Client: How does a nanobody grip a site where greasy leucines and alanines lie among charged side chains and exposed backbone? The target is an OmpR/PhoB-type domain-containing protein from Phytohabitans.

The target sequence is: MLRWLDREVELTRLEHDFLHRLLDAPGQVLTYERLHLEVWGNQHLGRGSDIHSVVRRVRRKLAEVQAAATIHAVRGVGFRLTAA

The starting nanobody is: QVQLQESGGGLVQAGSSLRLACAATGSTSNIGIMGWYRQAPGKQRGMVAIITSGGRINYADSVKGRFTISRDNAKNTVYLQMNSLKPEDTATYYCHASKHPFFILEGSGFEYWGQGTQVTVSS

Modelled complex:
Amino acid sequence: MLRWLDREVELTRLEHDFLHRLLDAPGQVLTYERLHLEVWGNQHLGRGSDIHSVVRRVRRKLAEVQAAATIHAVRGVGFRLTAA
Amino acid sequence: QVQLQESGGGLVQAGSSLRLACAATGSTSNIGIMGWYRQAPGKQRGMVAIITSGGRINYADSVKGRFTISRDNAKNTVYLQMNSLKPEDTATYYCHASKHPFFILEGSGFEYWGQGTQVTVSS
Repeated sequence: MLRWLDREVELTRLEHDFLHRLLDAPGQVLTYERLHLEVWGNQHLGRGSDIHSVVRRVRRKLAEVQAAATIHAVRGVGFRLTAA
Repeated sequence: QVQLQESGGGLVQAGSSLRLACAATGSTSNIGIMGWYRQAPGKQRGMVAIITSGGRINYADSVKGRFTISRDNAKNTVYLQMNSLKPEDTATYYCHASKHPFFILEGSGFEYWGQGTQVTVSS
């Protein structure tokens, strides 16, 4: 469950774990390789949507609850959680 | 780790007031959100009021105009002033804190709950 104020939306386990890793290091860029290892390789071995599909869905869900943050792509490197 | 300690619950008659307090201790430097949730028997836990460290406040519709949340950032303490209490306000009231001010992610280890304090409102 992702919540903000009086809004909530369900996350898949993969979406939850992805967002959790970004939340552990707010503002830091997590590399594609690190995210694949820690999210896909740790609990979702070779399964589920690719990283772009997960990012797209999590961005939509963050917007759905009107969260004050979003996922910023750092070209060629990875992703970070930033203020919206 | 953050520990939350509630106080101020009790048994009161309808129309009365109560003031709940919740103090946060431990690693409290980054608490971005504090708030109150309540759960009556057989019901889901629901948001009552939330306040951010920046002072943004949100209330459940059922308590607007009757309840007031406030926060002392220096003491890491959140308060809930509950006026004009009704029997339907009867519930266990839980203090909640989140370390990040942007959203709440359940199961992330960035949110914390108190053990709850009982508020019972008799007619």

Consultant: It has to cover the nonpolar surface while giving partners to the polar groups it takes away from water. All the structures and outcomes here are computed, and none is measured. Numbering is sequential along each chain, with no antibody scheme. Each trial edits the nanobody and is compared with the parent, the best design so far.

Client: The first trial is H100P, in CDR3. What happens?

Consultant: H100 rests against target L23 and P26. The edit is predicted to be neutral and is not kept. Proline retains L23 and loses P26, while binder F102 picks up target L81, which may compensate.

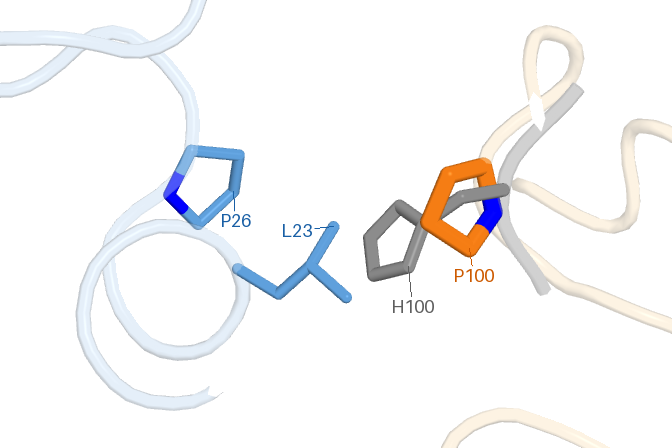
H100P beside target L23 and P26, with the old side chain gray, the new one orange and target residues blue. These views use one predicted model apiece and draw its polar contacts as dashes; the text counts only contacts that most of the models share.

Client: What about G107H, further along that loop?

Consultant: G107 only grazes target H16 and H20. The modelled interface is about as good as before, so the parent stays. Histidine just brushes H16, suggesting that the added ring finds little to do.

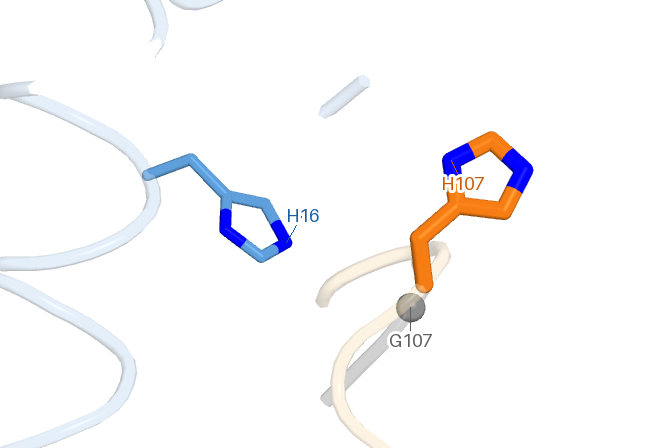
G107H with target H16.

Client: And G107S?

Consultant: Serine replaces the same glycine at the fringe of target H16 and H20. This too is predicted to be neutral, and glycine stays. The pose is too uncertain to describe.

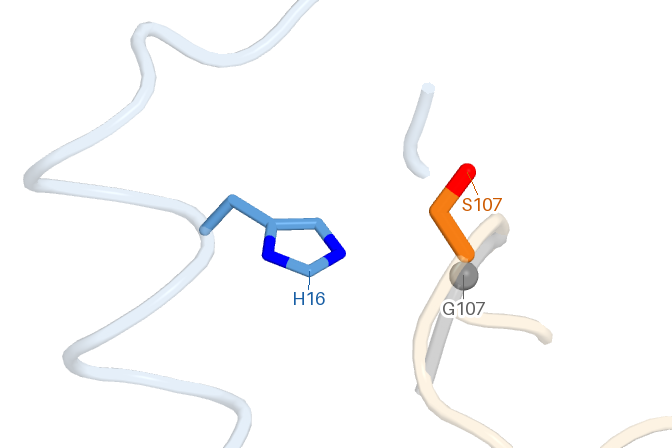
G107S with target H16.

Client: How does E111D fare?

Consultant: E111, in CDR3, forms a salt bridge with target R3. The variant is predicted to bind about as well and is not adopted. Aspartate keeps the charge on a shorter arm, but without a reliable pose I cannot say whether the bridge survives.

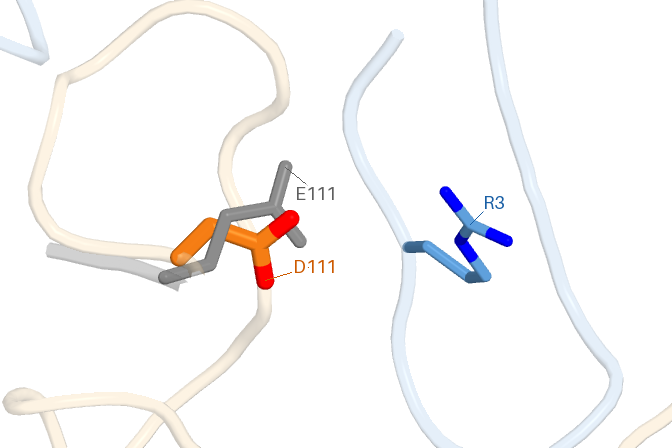
E111D with target R3.

Client: What does F102M do?

Consultant: F102, in CDR3, lies against target A68, A69 and A83, and makes a backbone hydrogen bond with A68. In silico the variant ties with the parent, which stays. Methionine gives up A68, bond included, but touches A69, L81 and A83. Its flexible, nonpolar chain probably covers this patch adequately.

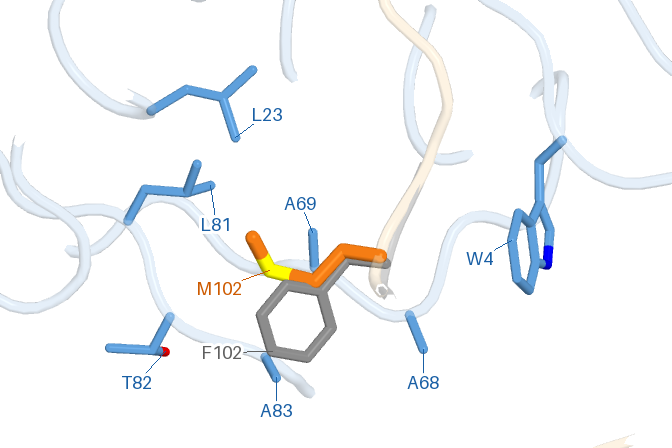
F102M among target W4, L23, A68, A69, L81, T82 and A83.

Client: And L105M?

Consultant: L105, in CDR3, nestles against a target helix at H16, L19, H20 and L23. Predicted binding is essentially unchanged, so leucine stays. No dependable pose emerges, though similar size and greasiness could explain the tolerance.

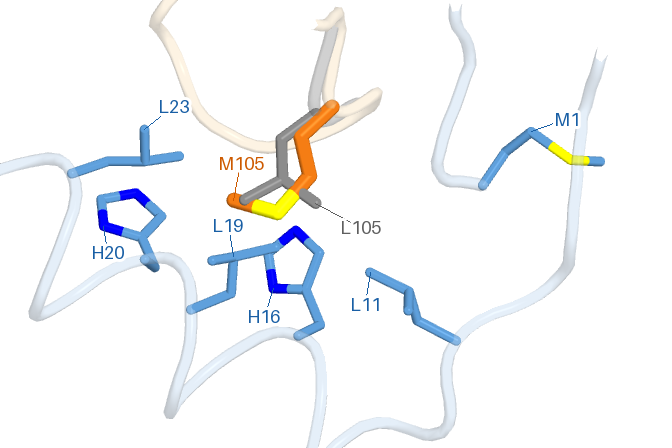
L105M among target M1, L11, H16, L19, H20 and L23.

Client: What comes of P101F?

Consultant: P101, in CDR3, makes only glancing contact with target W4. The edit is predicted to be neutral and is left behind. Phenylalanine also just skims W4, so its extra surface seems to go unused.

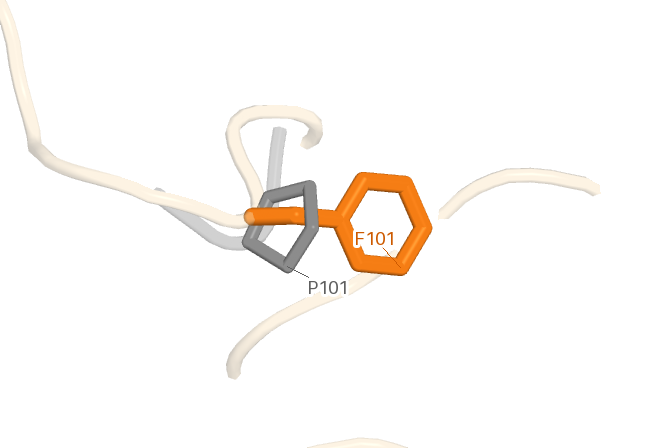
P101F, with no target residue close enough to be drawn.

Client: How about F110Y?

Consultant: F110, in CDR3, leans on target D24. The modelled interface improves greatly, and this becomes the parent. Tyrosine hydrogen-bonds to D24 and packs against target L23. Its hydroxyl likely gives the carboxylate a partner that a bare phenyl ring cannot, while the ring still covers nonpolar surface.

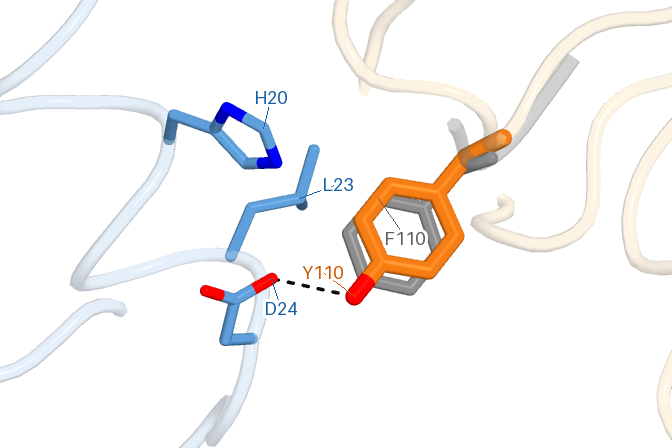
F110Y with target H20, L23 and D24.

Client: What happens with L105F?

Consultant: The leucine sits against target H16, L19, H20 and L23. This edit is predicted to diminish binding sharply and is discarded. There is no trustworthy pose, but since methionine is tolerated, I suspect the space suits an aliphatic chain and cannot take a broad, rigid ring.

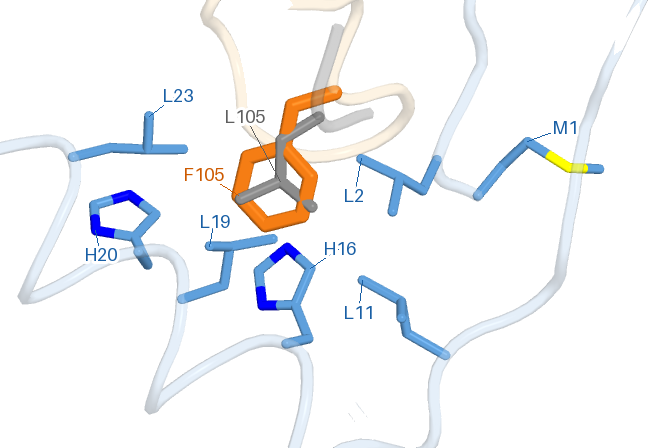
L105F among target M1, L2, L11, H16, L19, H20 and L23.

Client: And H100R?

Consultant: In the current parent, H100 touches target L23 and P26 and hydrogen-bonds to the L23 backbone. The variant outperforms it in silico and takes over as parent. Arginine makes the same contacts, so they do not explain the gain. Its reach, or its positive charge near target D24, might help.

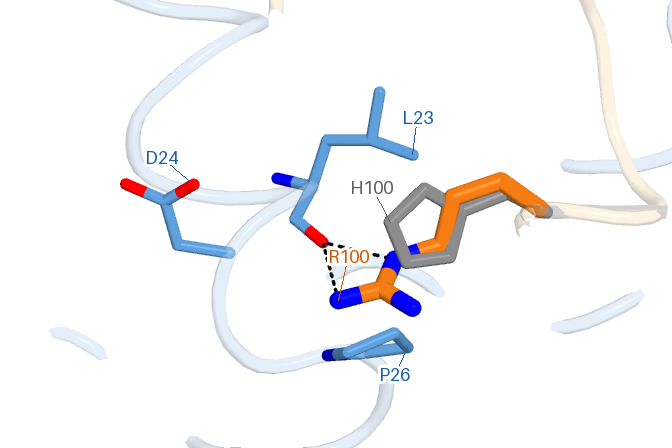
H100R with target L23, D24 and P26.

Client: What about F102L?

Consultant: Here F102 contacts target P26, A68, A69 and L81, with its backbone bond to A68. The modelled interface deteriorates badly, so phenylalanine stays. Leucine touches only A69 and A83, and binder R100 loses target P26. Methionine also lacks the A68 bond yet is neutral, albeit in an earlier parent. The likelier trouble is that a shorter, branched chain misses L81.

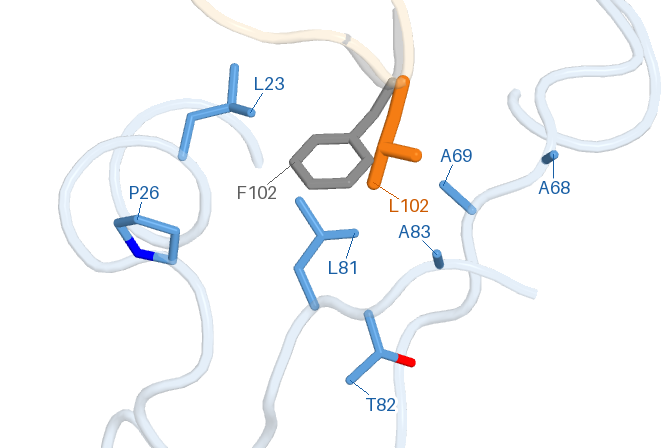
F102L among target L23, P26, A68, A69, L81, T82 and A83.

Client: How does Y110V do?

Consultant: Y110 packs against target L23 and D24 and hydrogen-bonds to D24. The variant is predicted to bind far worse and is dropped. Its pose is unresolved, but valine has neither the ring's reach nor the hydroxyl, so it probably cannot serve both residues.

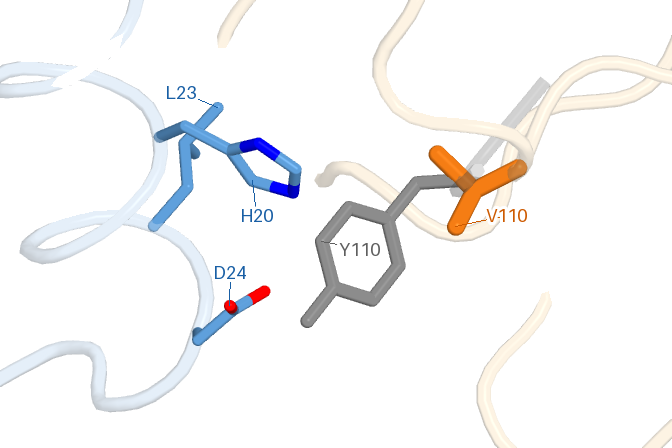
Y110V with target H20, L23 and D24.

Client: What is the effect of E106R?

Consultant: E106, in CDR3, forms a salt bridge with target R3 and packs on target M1. Its backbone hydrogen-bonds to the M1 backbone and to target H16. The edit is predicted to be strongly deleterious, and glutamate stays. With no reliable pose, I can only infer that reversing the charge turns attraction to R3 into repulsion.

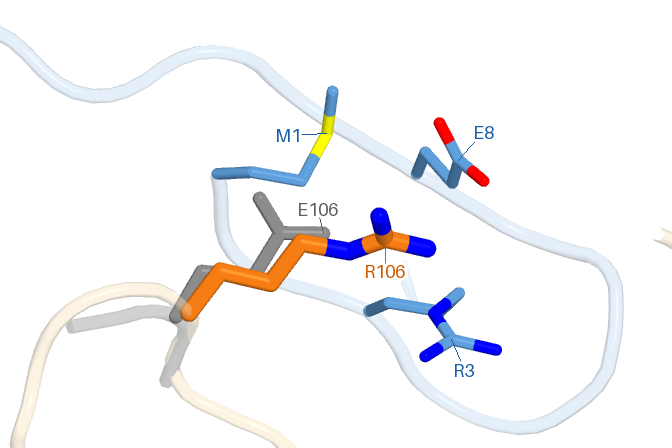
E106R with target M1, R3 and E8.

Client: And N58F, over in CDR2?

Consultant: N58 rests on L5, in a target loop. The edit is predicted to boost binding and joins the parent. Phenylalanine also packs on L5, while binder framework residue M47 loses contact with target D6. A nonpolar ring plausibly suits that leucine better than a polar amide does.

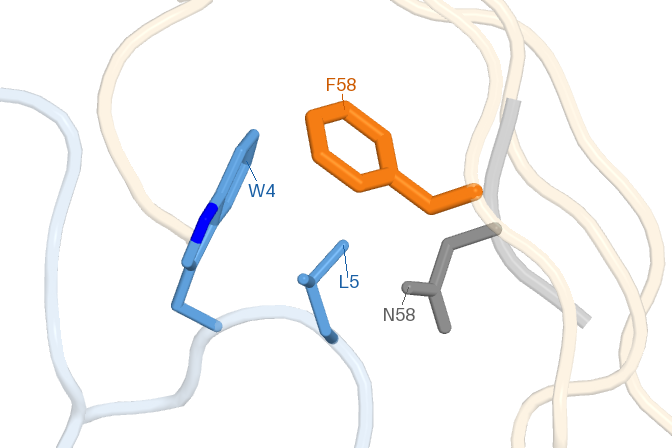
N58F with target W4 and L5.

Client: What does R100N do?

Consultant: In this parent, R100 hydrogen-bonds to the backbone of target L23 and D24 and packs against L23 and P26. The variant underperforms in silico, so arginine stays. Asparagine keeps only the L23 packing. Binder F102 also loses target P26 and L81, and binder Y110 no longer packs on D24. Arginine's length may both reach that backbone and help seat its neighbours.

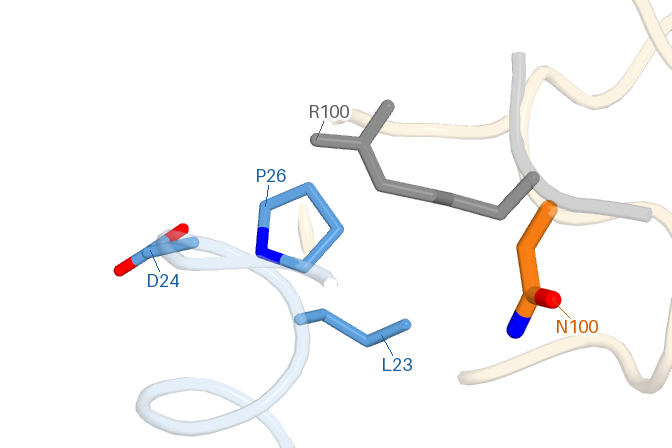
R100N with target L23, D24 and P26.

Client: How about F103Y?

Consultant: F103, in CDR3, is surrounded by target L2, L19, L23, L62, A67, A69 and L81. Predicted binding is much worse, and the edit is dropped. The pose is uncertain, but this pocket is nonpolar, so a hydroxyl would probably crowd it or be buried without a partner. At binder position 110, the same substitution has an aspartate to bond with.

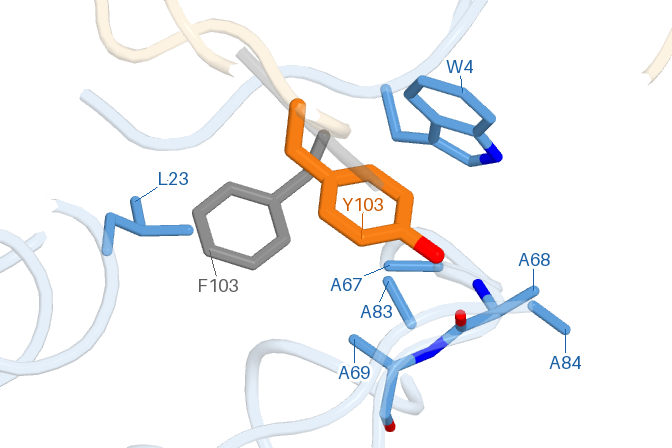
F103Y among target W4, L23, A67, A68, A69, A83 and A84.

Client: And F103A?

Consultant: This removes the ring from that same pocket of target leucines and alanines. The modelled interface deteriorates severely, so phenylalanine stays. No pose can be trusted, but a methyl group would presumably leave the pocket mostly empty.

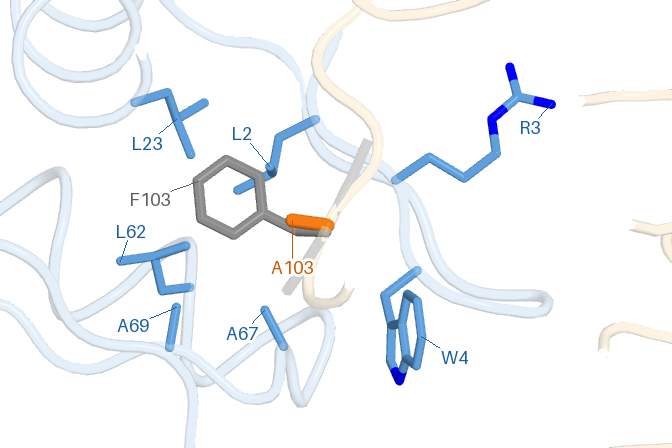
F103A among target L2, R3, W4, L23, L62, A67 and A69.

Client: Which design is best overall?

Consultant: The one with N58F+H100R+F110Y. It is predicted to bind far better than the starting nanobody, and its interface is modelled with confidence.

Its sequence is: QVQLQESGGGLVQAGSSLRLACAATGSTSNIGIMGWYRQAPGKQRGMVAIITSGGRIFYADSVKGRFTISRDNAKNTVYLQMNSLKPEDTATYYCHASKRPFFILEGSGYEYWGQGTQVTVSS

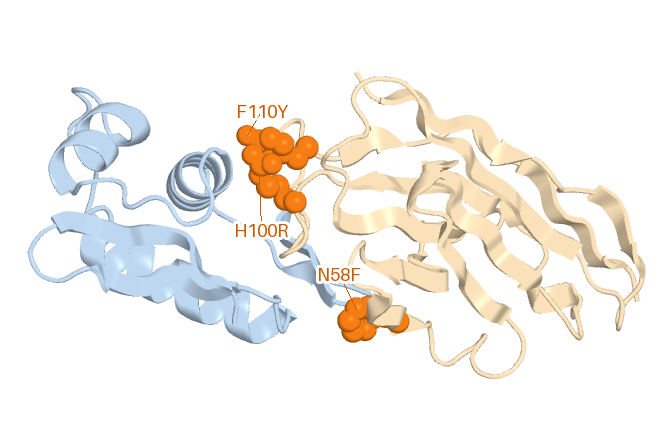
The whole final complex, with the target pale blue, the binder pale orange and side chains that differ from the start as orange spheres.

Client: So what does this target want from a binder?

Consultant: The predictions favor a CDR3 with a closely fitted nonpolar core. Binder F103 fills the leucine and alanine pocket, F102 covers the patch around target A69 and L81, and an aliphatic chain at 105 lies along the helix bearing target L19 and L23. Methionine is tolerated at 102 and 105. In CDR2, a phenyl ring at 58 is favored against target L5.

Around that core, they favor matched polar groups: tyrosine at 110 for target D24, arginine at 100 for the backbone of target L23 and D24, and an acid at 106 for target R3. Binder E111 also pairs with R3, and aspartate does about as well there. Binder I104 and E106 hydrogen-bond backbone to backbone with the target's first strand. The edits tried at 101 and 107 make little difference.

The predictions argue against tyrosine or alanine at 103, leucine at 102, phenylalanine at 105, valine at 110, shortening arginine to asparagine at 100, and a positive charge at 106 facing target R3.